# Designing a nanobody against a DUF2141 protein

The target is a DUF2141 domain-containing protein from Phyllobacteriaceae: MKRTALGLALLLPVTTAHAGDLVVEVSGLRNNQGSLALCVTADPAGFPGCNKAATQRVIPAAQARRPITFPNLPAGTYAVAVIHDENNNGKLDTNFVGIPKEGIAVSNNAVPKFSAPKFRDAGFVLGKQRVTQRVRVVYW

The starting nanobody, numbered sequentially along its chain: QVQLQESGGGLVQAGGSLRLSCAASGSNFGYSDMTWYRQAPGKQREWVATMRVVWLPKYASSVEGRFTLSRDNAKNTVYLQMNSLKPEDTAVYYCNLPLGGRDYWGQGTQVTVSS

A model of the two together, with the target as the first chain:
Amino acid sequence: MKRTALGLALLLPVTTAHAGDLVVEVSGLRNNQGSLALCVTADPAGFPGCNKAATQRVIPAAQARRPITFPNLPAGTYAVAVIHDENNNGKLDTNFVGIPKEGIAVSNNAVPKFSAPKFRDAGFVLGKQRVTQRVRVVYW
Amino acid sequence: QVQLQESGGGLVQAGGSLRLSCAASGSNFGYSDMTWYRQAPGKQREWVATMRVVWLPKYASSVEGRFTLSRDNAKNTVYLQMNSLKPEDTAVYYCNLPLGGRDYWGQGTQVTVSS
């Protein structure tokens, strides 16, 4: 009885050291102009900002039909934000009340109608198995 | 109405640290870039750093490695952590919020770095 319980407890800590791959598949682009900017982050406070503990990628929008792989991410909870930067100015253009003029996608397709995305809603767990996030770009 | 309020400035010895805050109200902050500028006496306002949404933050070469941006969207606040301060960093620091062709500016916060 004691030997079985001790063996099971030791197995759980070993599994926390794994890393996994994230694959992002983007759909719903209204055109192939400009770039997609992607941020993969484990930092809840900054999301959808791309600061501490983030992996950022910029690809031509014309290449967006190919899956985008982020290999060897440490196990944890992540969120993804994507901007369709149609004019390549390196920022998300907004109107005067702060509503985006360009397309946005986030993990779990958790783009709210009237506010910025929240990490709690966009978050997903990445362990040692590959995770695929299929995200659709929203325009206003 | 959009308002920006900087805080956290002060007098510090060279090599010291300060953390500036820029709190925004009256806007949808979560989709907006926030930028820090500074202006020393007799000089033009210069760009310091930009907190972007999905892109990594950008820094002027004179501050890269010493200054770090972060944001707290629950508080609509961007922070500028300034480490290893030099007398050349002495300036009034302004935050800027660009919304749809308009620029909103705070009143500024004074940073003075003594040798």

Every structure and change in binding here is computed, and none has been checked by experiment.

## CDR2 and CDR1

What happens with leucine in place of the binder's Val54? The valine nestles against target residues Ala37, Leu38, Cys39, Ala81 and Ile83.

Result: The mutant is predicted to bind far more weakly than the starting design, our first incumbent, and has no reliable pose. The pocket may lack room for an extra carbon.

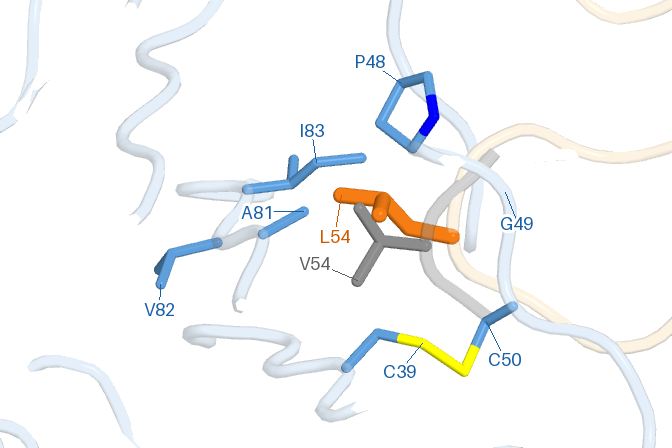
Leucine at 54 near target Cys39, Ala81 and Ile83, with the old side chain gray, the new one orange and target residues blue. Each close-up shows one of several predicted models, with close polar atoms joined by dashes; the text goes by what most predictions agree on, which may be fewer bonds.

How about asparagine in place of Tyr31? The tyrosine touches the target's Leu92, Pro100, Ile104, Ser115, Ala116 and Pro117, and hydrogen-bonds to the Ser115 backbone.

Result: This is computed to be strongly unfavorable, leaving the placement uncertain. A short amide probably cannot cover that largely nonpolar patch.

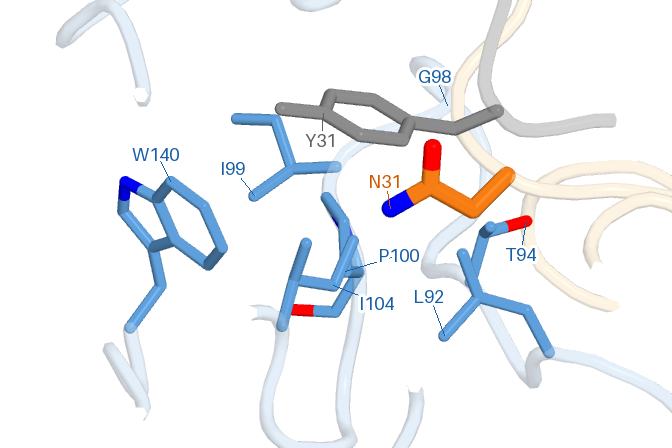
Asparagine at 31, overlaid on the earlier pose, near target Leu92, Pro100 and Ile104.

What about phenylalanine in place of Val54, with glutamate in place of Gly100? Val54 occupies its pocket, while Gly100 in CDR3 makes backbone hydrogen bonds with target Thr94 and Asn95.

Result: The pair is predicted to impair binding severely, and no dependable complex emerges. Crowding at 54 would fit the leucine result, but either substitution could be responsible.

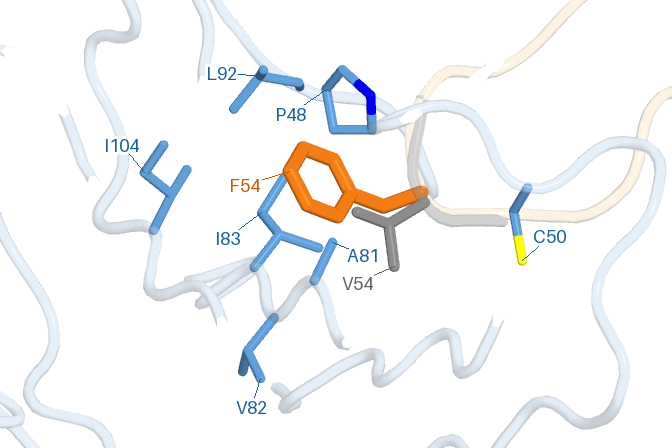
Phenylalanine at 54 near target Ala81, Val82 and Ile83.

What does valine in place of Arg52 do? The arginine hydrogen-bonds to the backbone of target Gly90.

Result: Predicted binding is much weaker, with no clear pose. Valine's side chain cannot donate that bond, which may be why.

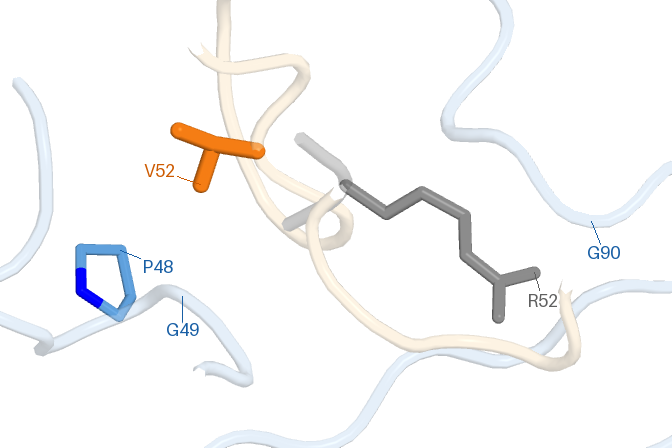
Valine at 52 with target Pro48, Gly49 and Gly90.

And phenylalanine in place of Val53? This valine rests on the target's Pro48 and Ile83 and shares a backbone hydrogen bond with its Cys50.

Result: The substitution is computed to be unfavorable. The ring keeps Pro48 and reaches Leu92 and Ile104, but the Ile83 contact and Cys50 bond disappear, suggesting that its bulk shifts the loop.

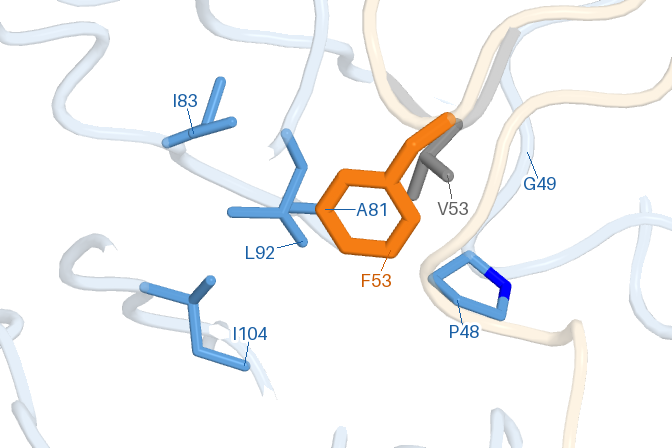
Phenylalanine at 53 among target Pro48, Ile83, Leu92 and Ile104.

What follows from isoleucine in place of Gly30 and glycine in place of Leu56? Gly30 only grazes target Pro48 and Ala116, and Leu56 leans on target Cys50.

Result: The mutant is predicted to bind much more weakly and cannot be placed with confidence. Added bulk at 30 or lost packing at 56 could explain it.

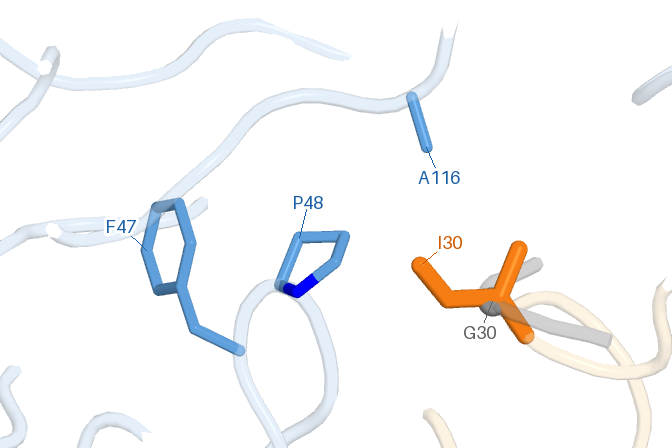
Isoleucine at 30 near target Phe47, Pro48 and Ala116.

How does aspartate in place of Trp55 fare, alongside asparagine in place of Leu99? The tryptophan contacts target Ala37, Ile83, Asp85, Gly90 and Lys91, and the leucine meets target Phe96.

Result: Together they are computed to be highly unfavorable, with an unresolved pose. Both remove nonpolar surface, and the aspartate might also repel the target's Asp85.

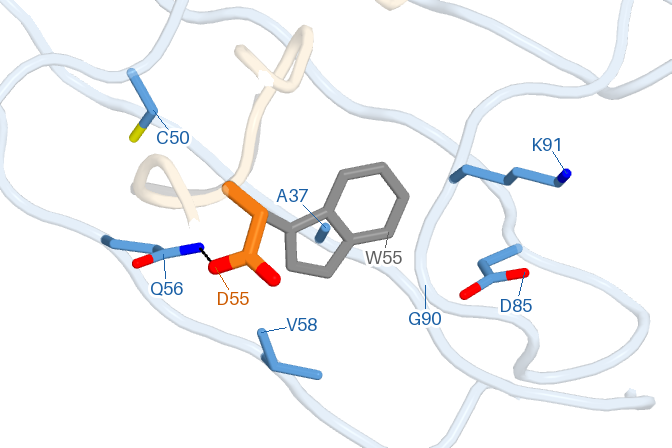
Aspartate at 55 near target Ala37, Asp85 and Lys91.

What about histidine in place of Arg52, the residue bonded to target Gly90?

Result: Histidine is predicted to impair binding greatly, and the pose is unreliable. It can donate hydrogen bonds but, like valine, is shorter than arginine and usually uncharged, so reach or charge may matter.

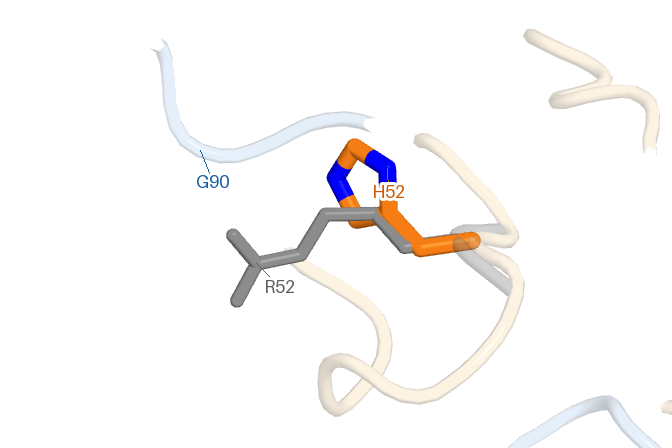
Histidine at 52 with target Gly90.

## CDR3 and its neighboring loops

What happens with alanine in place of Pro57 and tyrosine in place of Leu99? The proline brushes target Cys50, while the leucine lies against target Phe96.

Result: Much weaker binding is predicted, without a convincing pose. Losing proline's rigidity could loosen CDR2, or tyrosine could fit poorly at 99.

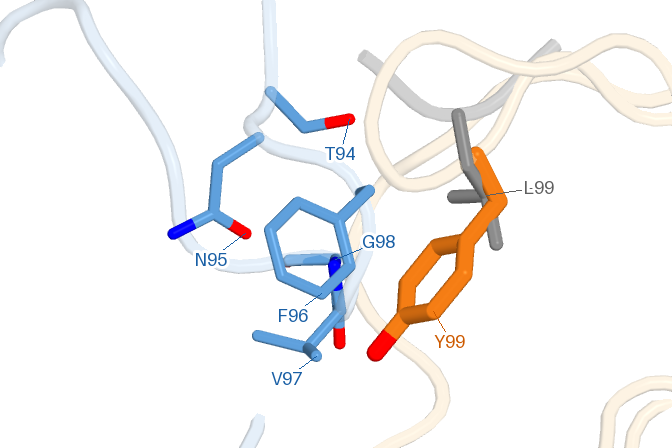
Tyrosine at 99, overlaid on the earlier pose, near target Asn95, Phe96 and Val97.

How about arginine in place of Tyr31, on the patch around target Leu92 and Pro100?

Result: The change is computed to be very unfavorable, and no settled pose results. Arginine has length, but a flexible, charged chain is probably a poor stand-in for an aromatic ring here.

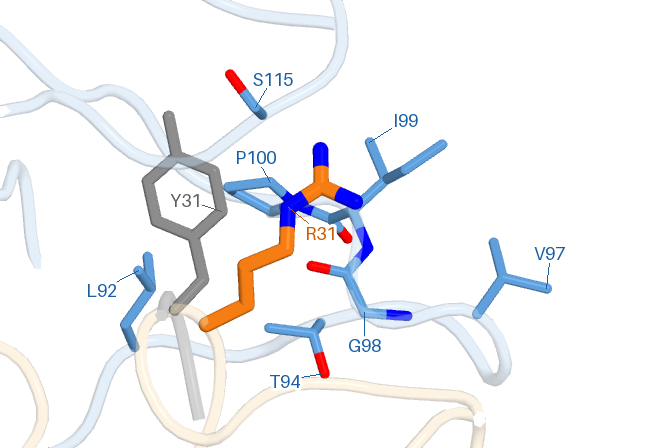
Arginine at 31, overlaid on the earlier pose, near target Leu92, Pro100 and Ser115.

What do glycine in place of Asn28 and glutamate in place of Pro98 do? Asn28 touches the target's Gly98, and the binder's Pro98 skims target Thr94.

Result: This mutant is predicted to bind more tightly and becomes the incumbent, carrying both substitutions forward. Gly28 makes no lasting contact, while Glu98 forms a salt bridge with target Lys91. That charge pairing is a plausible cause, though neither substitution is tested alone.

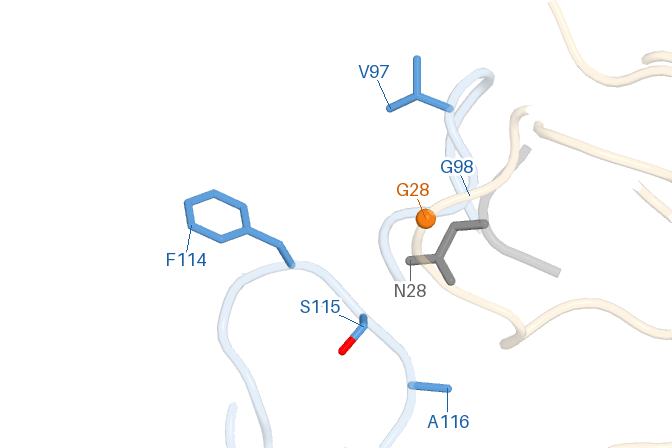
Glycine at 28 near target Val97, Gly98 and Ser115.

And arginine in place of Gly28, with glutamine in place of Tyr31? Gly28 has no regular partner, whereas Tyr31 still covers its patch and bonds to target Ser115.

Result: The combination is predicted to impair binding sharply, leaving the pose in doubt. Losing the ring may be enough, judging by the other substitutions at 31, so the effect of Arg28 stays unknown.

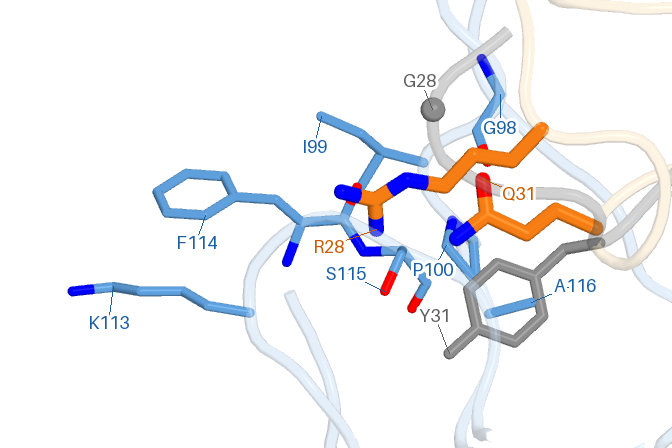
Glutamine at 31 and arginine at 28, overlaid on the earlier pose, near target Gly98, Pro100 and Ser115.

## Positions 55 and 56 of CDR2

What comes of aspartate in place of Leu56? In the incumbent, this leucine contacts target Cys50 and Gln56.

Result: Weaker binding is predicted. Aspartate makes only glancing contact with Gln56, while binder Val53 loses target Pro48 and binder Val54 loses target Leu38. The leucine's packing may help seat the whole loop.

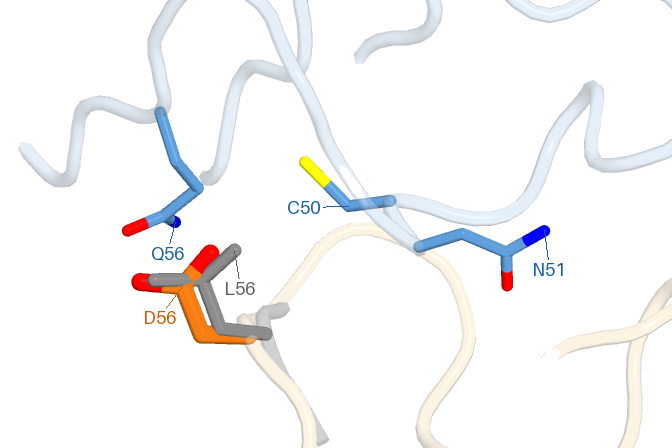
Aspartate at 56 near target Cys50, Asn51 and Gln56.

What about phenylalanine in place of Trp55, which lies against target Ala37, Ile83, Asp85, Gly90 and Lys91?

Result: Phenylalanine is predicted to improve binding, and this mutant takes over as incumbent. The ring trades Ile83 for Val58 and keeps its other partners. Binder Val54 gains a backbone hydrogen bond with target Pro48, and Leu56 reaches target Lys52, although Val53's bond to Cys50 and Val54's contact with Cys39 are lost. The smaller ring seems to let the loop settle differently while preserving nonpolar packing.

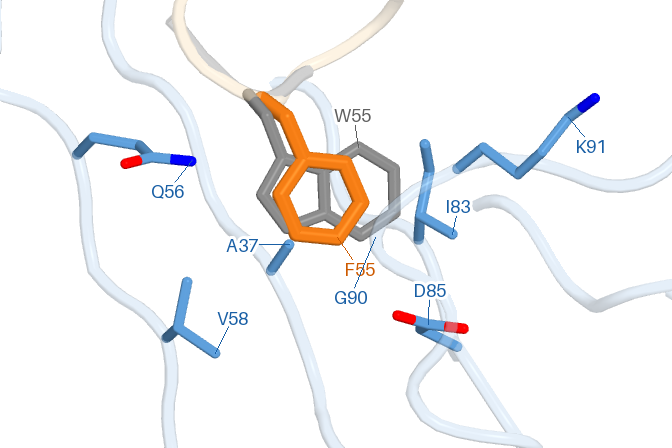
Phenylalanine at 55 among target Ala37, Val58, Asp85 and Lys91.

How does phenylalanine in place of Leu56 fare, with threonine in place of Leu99? Leu56 now touches target Cys50, Asn51, Lys52 and Ala53, and Leu99 touches target Phe96.

Result: The pair is computed to be unfavorable. Phe56 keeps Cys50 and Asn51 but swaps Lys52 and Ala53 for Gln56, to which its backbone hydrogen-bonds. Thr99 bonds to the Phe96 backbone and touches target Gly98, and binder Gly100 adds a bond to target Thr94. The new hydrogen bonds may not repay the leucines' lost packing.

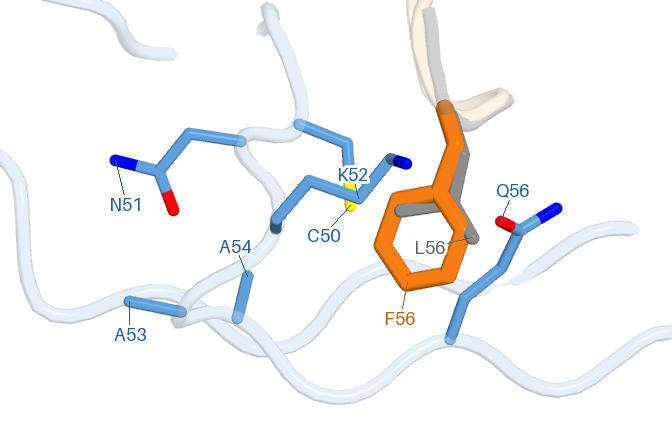
Phenylalanine at 56 near target Cys50, Asn51 and Gln56.

## Across the three loops

What happens with proline in place of Tyr31 and histidine in place of Gly101? The tyrosine spans the patch from target Leu92 to Pro117, while the glycine has no consistent contact.

Result: This mutant is predicted to bind far more weakly. Pro31 touches only target Pro48, and His101 meets target Phe96. Vacating the tyrosine's patch is the likelier cause, though the two effects are not separated.

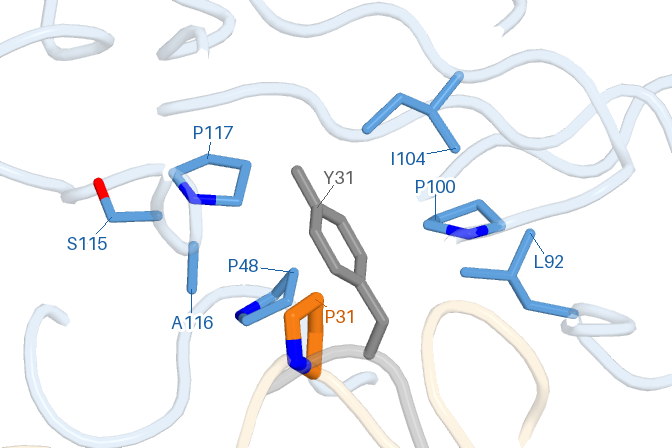
Proline at 31 with target Pro48, Leu92, Pro100 and Ile104.

What about leucine in place of Val54, with proline in place of Glu98? Val54 sits against target Ala37, Leu38, Ala81 and Ile83 and bonds to the Pro48 backbone. Glu98 pairs with target Lys91.

Result: The substitutions are computed to be strongly unfavorable, and no trustworthy pose remains. Leucine at 54 alone had a similar predicted effect earlier, so this does not reveal what the salt bridge is worth.

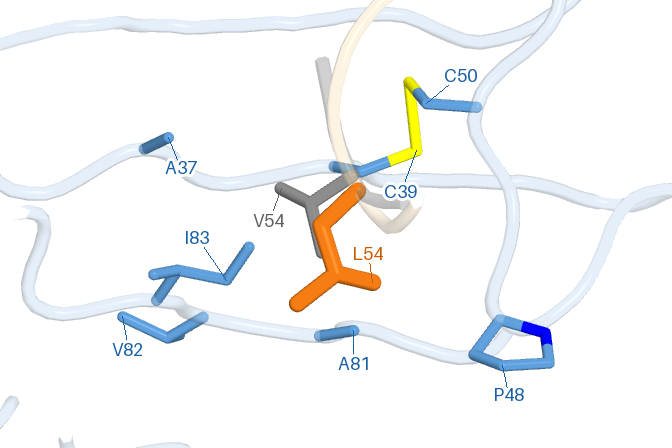
Leucine at 54 near target Ala37, Cys39, Ala81 and Ile83.

## What this target wants

The best design carries Gly28, Phe55 and Glu98. It has a confidently modelled interface and is predicted to bind far more tightly than the start: QVQLQESGGGLVQAGGSLRLSCAASGSGFGYSDMTWYRQAPGKQREWVATMRVVFLPKYASSVEGRFTLSRDNAKNTVYLQMNSLKPEDTAVYYCNLELGGRDYWGQGTQVTVSS

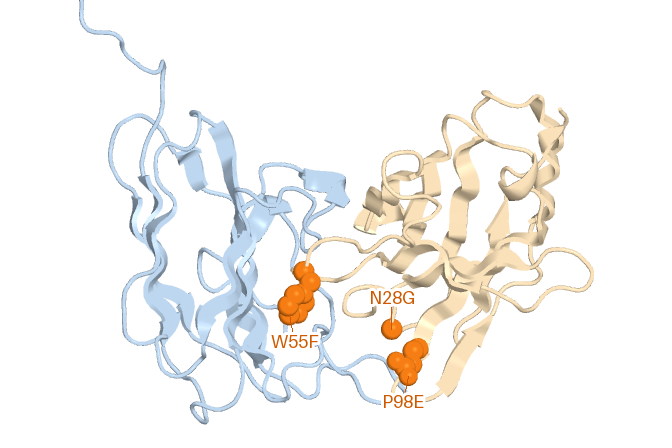
The final complex, with the target pale blue, the binder pale orange and side chains that differ from the start as orange spheres.

The predictions favor tyrosine at binder position 31, covering the target's Leu92, Pro100 and Ile104 and bonding to its Ser115. In CDR2 they favor arginine at 52 to reach target Gly90, compact valines at 53 and 54 against target Ile83, phenylalanine over tryptophan at 55, and leucine at 56 beside target Cys50.

In CDR3, they favor glutamate at 98 opposite target Lys91, with the caveat that it arrived together with Gly28. Leu99 on target Phe96 and Gly100 along target Thr94 and Asn95 look worth keeping, although each was changed only in a pair. Binder Arg102 also touches Phe96, and framework residues Arg71 and Asn73 meet target Ala45 to Phe47, but these positions are untested.

The predictions argue against giving up the ring at 31, shortening Arg52, enlarging either valine, or putting aspartate at 56.